# Mutating an antibody Fv against a DUF7698 protein

The target is a DUF7698 domain-containing protein from Actinomycetes, and the sequence used here may be just one domain of it. The site combines a helical face with neighbouring loops and a short stretch of strand.

Target sequence: MNTIEALETQVACRTQTSHRAVLTAYMDTQKADNELLDFFGVIFDADIPAIITELKELGIGEFTISVGQTDMATLLWSFAEHGAAVNGLVKVKSAYVDWTTGEHPMVPAFHLTIT

Starting Fv: VH: EVQLEESGPELVRPGTSVKISCKASGYTFTDYGMGWVKQRPGHGFEWIGDINTFYGFKTNNEKFRGKAILTADTSSSTAYMQLSSLTSEDSAVYFCARVRLSGGLIDYWGQGTSVTVSS VL: DIVLTQAAFSNPVTLGASASISCRSSKSLSIVPSFASLYWYLQKPGQSPQLLIYQGSVRFSGAPDRFSGSGSGTDFTLRISRVEAEDVGVYYCAQSFELPHTFGGGTKLEIK

Computed backbone of the complex, before any changes:
């Protein structure tokens, strides 16, 4: 399934229902040219229920988290409590551009699935 | 309280280098990037670049390729910018600025470091 | 590079009146109408810049509620209701839609 396609349709229709954290992730995913929606920016615990609700409404069943933040264990636990569990580890393209190569460097990410 | 404390003013000669420090406090240093911005009177602001403090990746304005080198020391919560081969065009106030890792948003600025390049 | 155009001066306003500051981008900055990679900063005399508005229209938690941002695409406006003496300074728009990130030239708010 193309996990970004539902968001592209919503953006094309110019609707205002998307959570800003999901829109930020969409922007970063497009810039990095990742296939799955990737959360590169800092994720706040309080936003997790709304993020998961929106992803379910869009039919998005999997995504990645590539942000490095010190509270990652607590964050992933909270995602799991709201129905999105870690399925594995992957590498994804970072939204940063390595100025020496002009490319997006590969970074570790958590792969999550919505159950 | 988020604070970014930059090193003091620099008066330097052309052709030399200078290294500006930016010590961060009041937040977890590796959760945010550090950006650098140049302000000259009458020229507004120019973005120099950002460093990702968690991974160490750097994204620079191409205009500053070879001019500015960005580094960070996580053990001291301090970011650095080294400016090389200084000319009068490098005389400016340089700000460090905290960057949210996504979207390039600057939310807090240091007090600025004045660099003056004179004969 | 994306060019952000601002007038160098606002129309002078009296204390308590409304002021508007415009920023025009050479390229669209909007993902959707309510989400643009456009920010507003105020630099008061002798001070560092402070963030007022991000994502085109979201007020930063440290900014007074009389500041609001609007616009989409290429045209953006910062509105200041009930201007106060402490609002004097230079207002800059900035974009992070694409590299290099750029700033507008700044608009000085004048009180008559």

Every structure here is modelled, and every gain, loss or neutral effect is a computational estimate rather than a measurement. Numbering is sequential along each chain, with no antibody scheme applied. Each variant is built on and compared with the baseline, meaning the best design so far.

## Light-chain Val32Leu

Light-chain Val32Leu ranks worse than the starting design and is dropped. This CDR-L1 valine rests against target Val11, while the leucine variant cannot be placed reliably. Both side chains are hydrophobic, so leucine's extra length or different branching may be the problem.

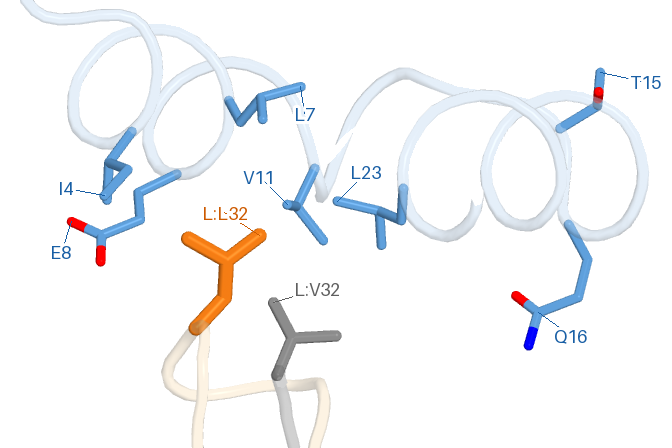
Light-chain Val32Leu near target Glu8, Val11 and Leu23, with the old side chain gray, the new one orange and target residues blue. Dashes in these pictures mark polar contacts in a single prediction; the text follows the consensus of the predictions, so the two can differ.

## Heavy-chain Ser102Asn and light-chain Ser34Trp

Together, heavy-chain Ser102Asn and light-chain Ser34Trp rank better and become the baseline. In CDR-H3, asparagine keeps serine's hydrogen bond to target Asp28 and adds packing against Asp28 and Phe40. In CDR-L1, tryptophan trades a backbone hydrogen bond to target Arg20 for contact with Gln16 and Leu23. Either larger side chain could be responsible.

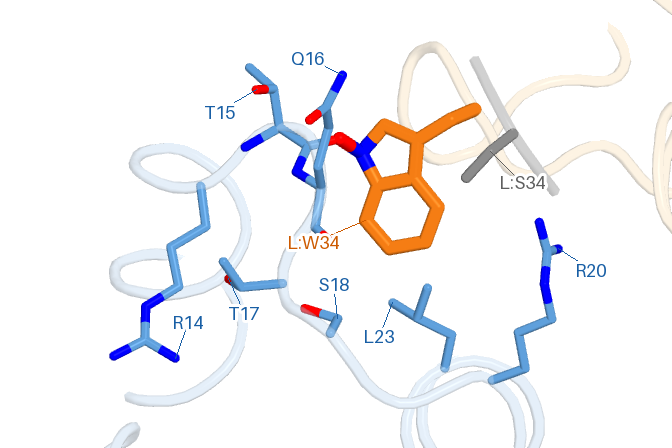
Light-chain Ser34Trp beside target Gln16, Arg20 and Leu23.

## Light-chain Trp34Gly

Light-chain Trp34Gly ranks about the same, so the baseline keeps tryptophan. Glycine gives up the packing against target Gln16 and Leu23 and makes no lasting contact of its own. The indole therefore looks dispensable, which hints that heavy-chain Asn102 supplied the previous gain.

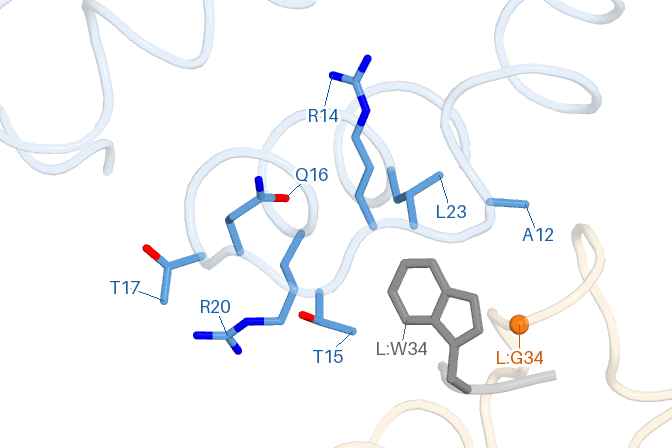
Light-chain Trp34Gly with target Gln16, Arg20 and Leu23.

## Light-chain Phe35Lys

With light-chain Phe35Lys, the design ranks far worse. The CDR-L1 phenylalanine lies against Leu23 and Met27 on the target's helical face, and the variant has no dependable pose. A charged amine is probably a poor substitute for a ring on this hydrophobic patch. Phenylalanine stays.

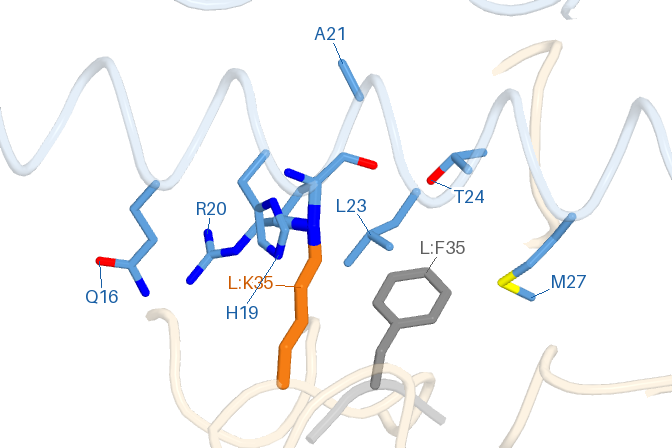
Light-chain Phe35Lys near target Leu23, Thr24 and Met27.

## Heavy-chain Phe54Arg and Lys58Arg

The heavy-chain pair Phe54Arg and Lys58Arg ranks far worse and is discarded. In the baseline's CDR-H2, Phe54 covers target Val67 and Gly68, while Lys58 shares a backbone-to-backbone hydrogen bond with target Trp99. The variant's placement is uncertain. Exchanging a packing ring for a charge seems more disruptive than exchanging two basic residues, but neither mutation is tested alone.

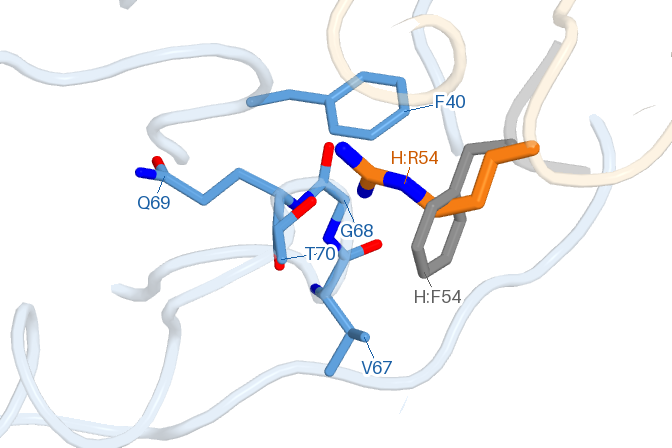
Heavy-chain Phe54Arg, with the variant laid onto the earlier pose, near target Val67, Gly68 and Gln69.

## Heavy-chain Asp31Thr and Thr59Val

Combining heavy-chain Asp31Thr and Thr59Val gives a variant that ranks far worse, so neither is kept. Asp31 in CDR-H1 touches target Val42 and Gln69 and hydrogen-bonds to the side chain and backbone of Thr70. Thr59 in CDR-H2 touches target Tyr96 and bonds to the Val97 backbone. Both mutations alter polar groups, but with no trustworthy pose and two changes at once, the cause remains open.

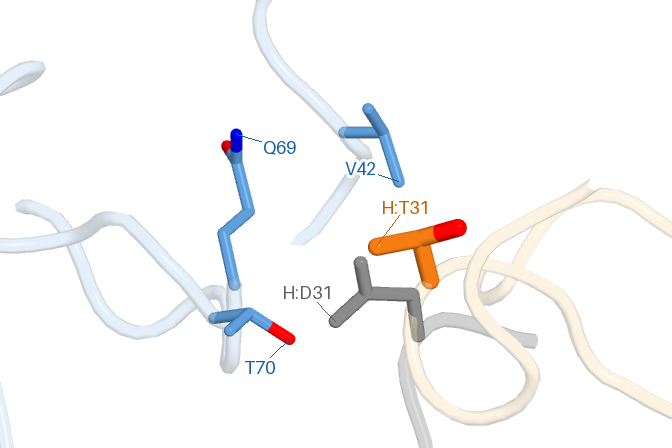
Heavy-chain Asp31Thr alongside target Val42, Gln69 and Thr70.

## Heavy-chain Phe57Trp and light-chain Trp34Gly

Heavy-chain Phe57Trp with light-chain Trp34Gly ranks better, and both enter the baseline. The CDR-H2 tryptophan retains phenylalanine's contacts with target Tyr96, Pro105 and Val107, reaches Ser94, and bonds to Tyr96 through its backbone. Heavy-chain Asp50 and Thr59 also gain hydrogen bonds to that tyrosine.

The light-chain glycine again makes no stable contact. Since it is neutral alone, the gain most likely comes from the larger ring covering more of the target.

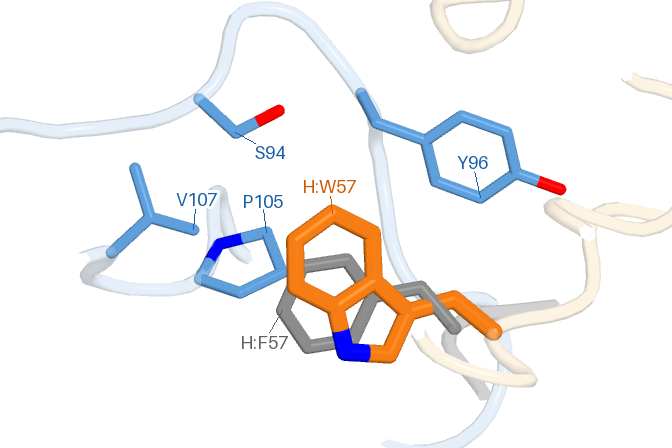
Heavy-chain Phe57Trp among target Ser94, Tyr96, Pro105 and Val107.

## Heavy-chain Asn102Arg

Heavy-chain Asn102Arg ranks far worse, leaving the baseline unchanged. Asparagine hydrogen-bonds to target Asp28 and Ser94 and leans on Phe40. Arginine instead reaches target Thr24 and Ala25 and bonds to the Phe40 and Val42 backbones, while heavy-chain Asp50 and Trp57 lose their bonds to target Tyr96. No salt bridge to target Asp28 appears, perhaps because arginine is too long for this spot.

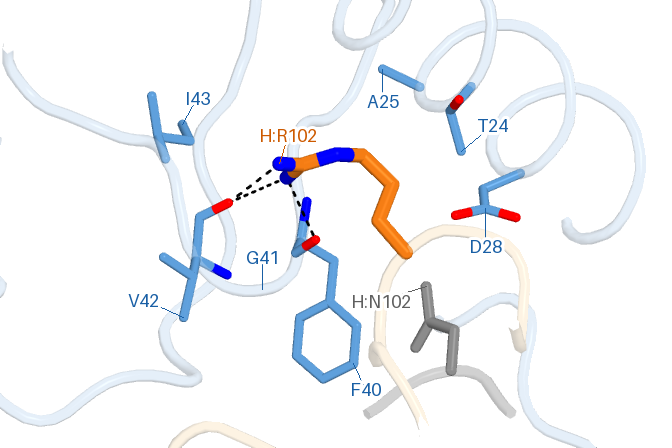
Heavy-chain Asn102Arg near target Thr24, Asp28, Phe40 and Val42, with the old binder laid onto the new pose.

## Heavy-chain Asp50Glu and light-chain Leu99Phe

The variant carrying heavy-chain Asp50Glu and light-chain Leu99Phe ranks worse and is set aside. The CDR-H2 glutamate still bonds to target Tyr96, but the backbone bonds to that tyrosine from heavy-chain positions 50, 57 and 59 disappear. In CDR-L3, phenylalanine loses leucine's contact with target Val97. Extra bulk at either position could be unsettling the fit to this loop.

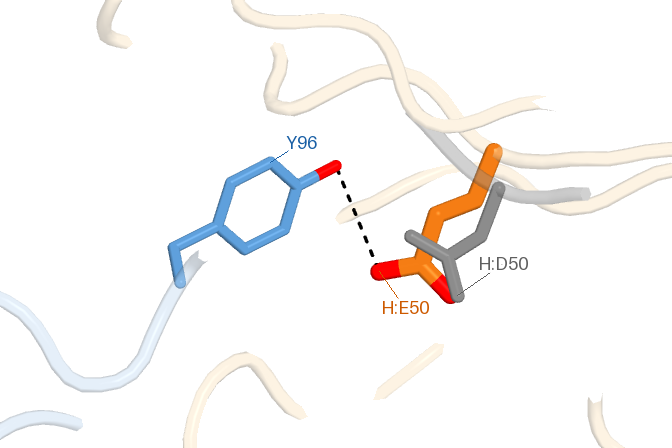
Heavy-chain Asp50Glu next to target Tyr96.

## Heavy-chain Tyr32Asp

On its own, heavy-chain Tyr32Asp ranks far worse, so tyrosine remains. This CDR-H1 ring sits against target Val42, and no convincing pose emerges with aspartate. A short carboxylate is costly to remove from water and presumably makes a poor partner for valine.

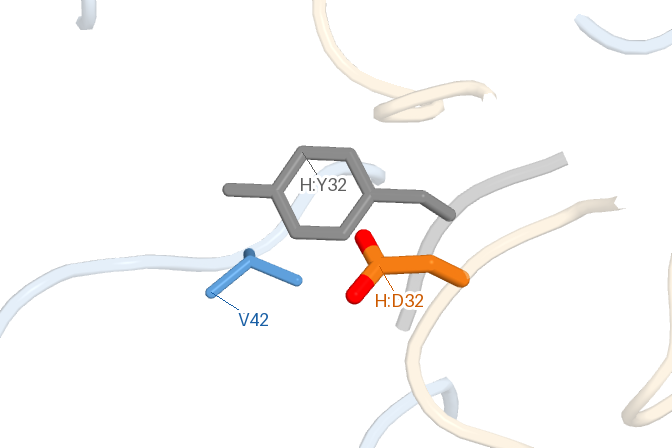
Heavy-chain Tyr32Asp next to target Val42.

## Heavy-chain Asn102Ser

The reversion heavy-chain Asn102Ser ranks far worse. Serine bonds to target Asp28 and the Phe40 backbone, but lacks asparagine's bond to Ser94 and its packing against Phe40. Bonds from heavy-chain Asp50 and Trp57 to target Tyr96 vanish too. This isolates the value of asparagine, which stays: its amide seems to span the target's helix and loop in a way a hydroxyl cannot.

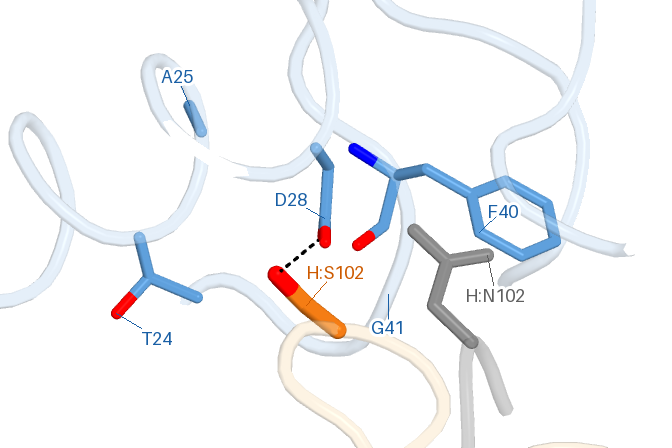
Heavy-chain Asn102Ser near target Asp28 and Phe40, with the old binder superposed on the new pose.

## Heavy-chain Tyr32Pro and light-chain Arg59Tyr

Heavy-chain Tyr32Pro plus light-chain Arg59Tyr ranks worse, and the baseline holds. Proline touches target Gly68 and Gln69 instead of Val42, and neighbouring heavy-chain Asp31 loses its contact with target Val42 and a bond to Thr70. Light-chain position 59, in CDR-L2, has no persistent contact before or after. A disturbed CDR-H1 is thus the likelier explanation, though it is not isolated.

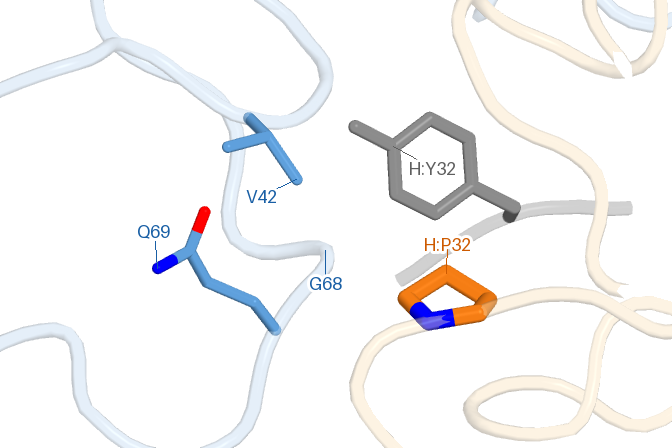
Heavy-chain Tyr32Pro with target Val42, Gly68 and Gln69.

## Heavy-chain Gly103Trp and light-chain Leu99Ser

With heavy-chain Gly103Trp and light-chain Leu99Ser, the design ranks worse, and both are dropped. The CDR-H3 glycine only grazes target Tyr96, whereas tryptophan lies against Arg20 and Thr24 and bonds to the latter. However, the pose shifts, heavy-chain Asp50 loses its bonds to target Tyr96, and the light-chain serine gives up leucine's contact with target Val97. The new contacts apparently do not repay these losses.

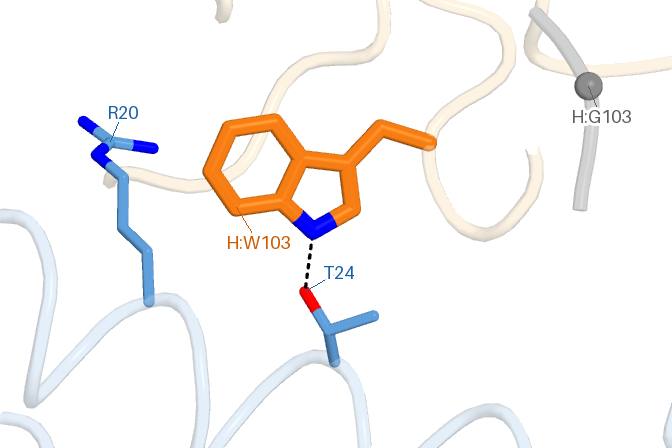
Heavy-chain Gly103Trp by target Arg20 and Thr24, with the old binder laid onto the new pose.

## Heavy-chain Trp57Tyr

Heavy-chain Trp57Tyr ranks far worse, so tryptophan is retained. The indole spans target Ser94, Tyr96, Pro105 and Val107, while the tyrosine variant cannot be positioned with confidence. Phenylalanine does fit here in earlier designs, so a smaller ring may be only part of the cost. Tyrosine's hydroxyl could also be unwelcome.

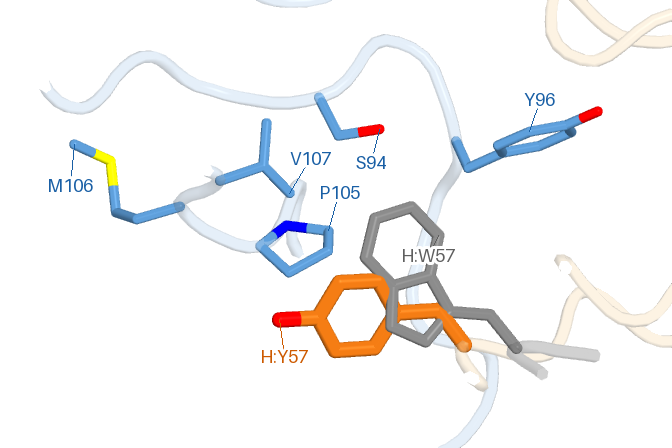
Heavy-chain Trp57Tyr among target Ser94, Tyr96, Pro105 and Val107.

## Heavy-chain Thr59Gly

Heavy-chain Thr59Gly ranks better and becomes the baseline. Threonine hydrogen-bonds to target Tyr96 and the Val97 backbone, whereas glycine merely brushes Tyr96 and Trp99. The gains lie elsewhere: heavy-chain Asp50 and Asn61 now pack against target Trp99, and Asp50 also bonds to it. Removing the side chain plausibly gives the room or flexibility to settle around that tryptophan, outweighing the lost bonds.

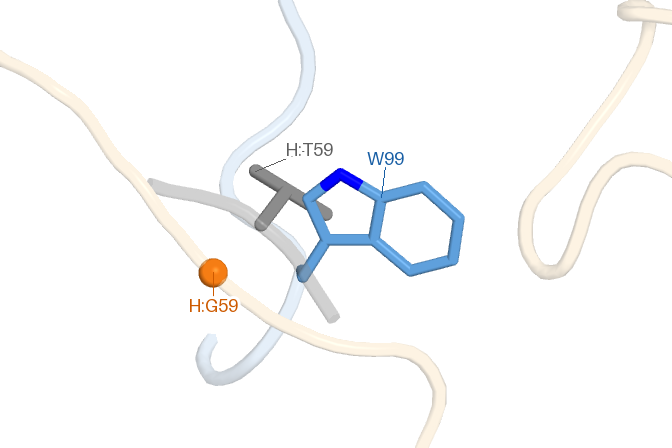
Heavy-chain Thr59Gly beside target Trp99, with the old binder superposed on the new pose.

## Heavy-chain Asn102Arg on the Gly59 baseline

In this background, heavy-chain Asn102Arg ranks worse and is not kept. Asparagine now bonds to target Asp28, Ser94 and the Tyr96 backbone, and touches Phe40 and Ala95. Arginine trades these for target Ala21, Thr24, Ala25 and the Phe40 and Val42 backbones, while heavy-chain Asp50 loses its bonds to target Tyr96 and Trp99. Again, the long side chain seems to find partners at the expense of the aromatic loop.

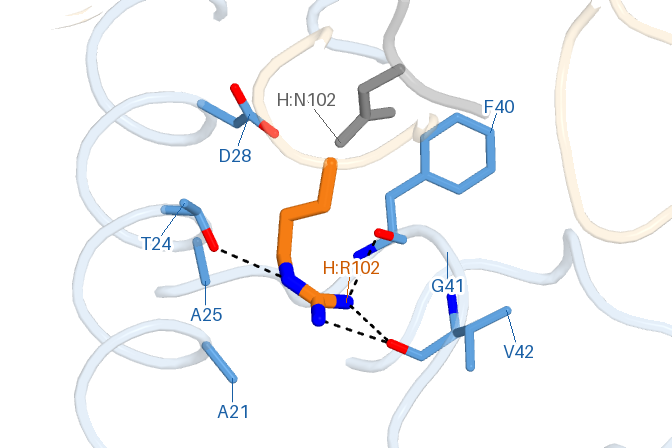
Heavy-chain Asn102Arg near target Ala21, Thr24, Asp28 and Phe40, with the old binder laid onto the new pose.

## The resulting design

The best design carries heavy-chain Phe57Trp, Thr59Gly and Ser102Asn, plus light-chain Ser34Gly. It ranks far better than the start, and its predicted interface is moderately confident.

Final Fv: VH: EVQLEESGPELVRPGTSVKISCKASGYTFTDYGMGWVKQRPGHGFEWIGDINTFYGWKGNNEKFRGKAILTADTSSSTAYMQLSSLTSEDSAVYFCARVRLNGGLIDYWGQGTSVTVSS VL: DIVLTQAAFSNPVTLGASASISCRSSKSLSIVPGFASLYWYLQKPGQSPQLLIYQGSVRFSGAPDRFSGSGSGTDFTLRISRVEAEDVGVYYCAQSFELPHTFGGGTKLEIK

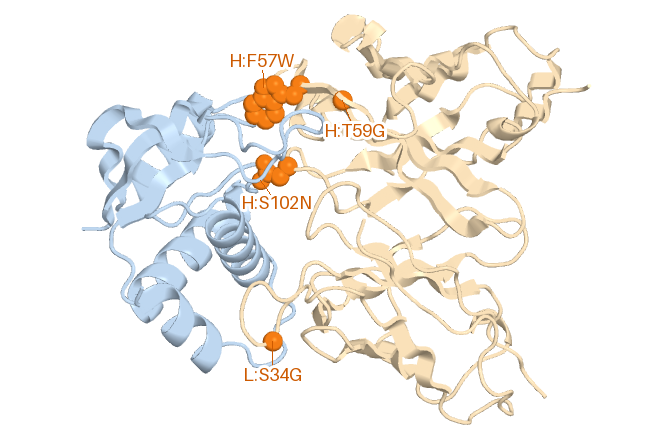
The whole final complex, with the target pale blue, the binder pale orange and side chains that differ from the start as orange spheres.

## What this target wants from a binder

The predictions favor a close fit around the target loop from Ser94 to Trp99. On the heavy chain, that means a broad indole at position 57, a compact amide at 102 linking target Asp28 to Ser94, and glycine at 59, with Asp50 engaging target Tyr96 and Trp99.

Around this core, they favor keeping hydrophobic contacts: light-chain Phe35 on target Leu23 and Met27, a small valine at light-chain 32, and heavy-chain Tyr32 on target Val42. Heavy-chain Asp31, Asp50, Phe54 and Gly103 and light-chain Leu99 also look worth preserving, although that evidence comes only from paired mutations. Light-chain position 34 appears to need no large side chain.

The predictions argue against putting charges where aromatic rings pack, against tyrosine at heavy-chain 57, and against serine or arginine at heavy-chain 102. They also disfavor bulky residues that gain contacts on the target's helix while loosening the fit around its Tyr96 and Trp99.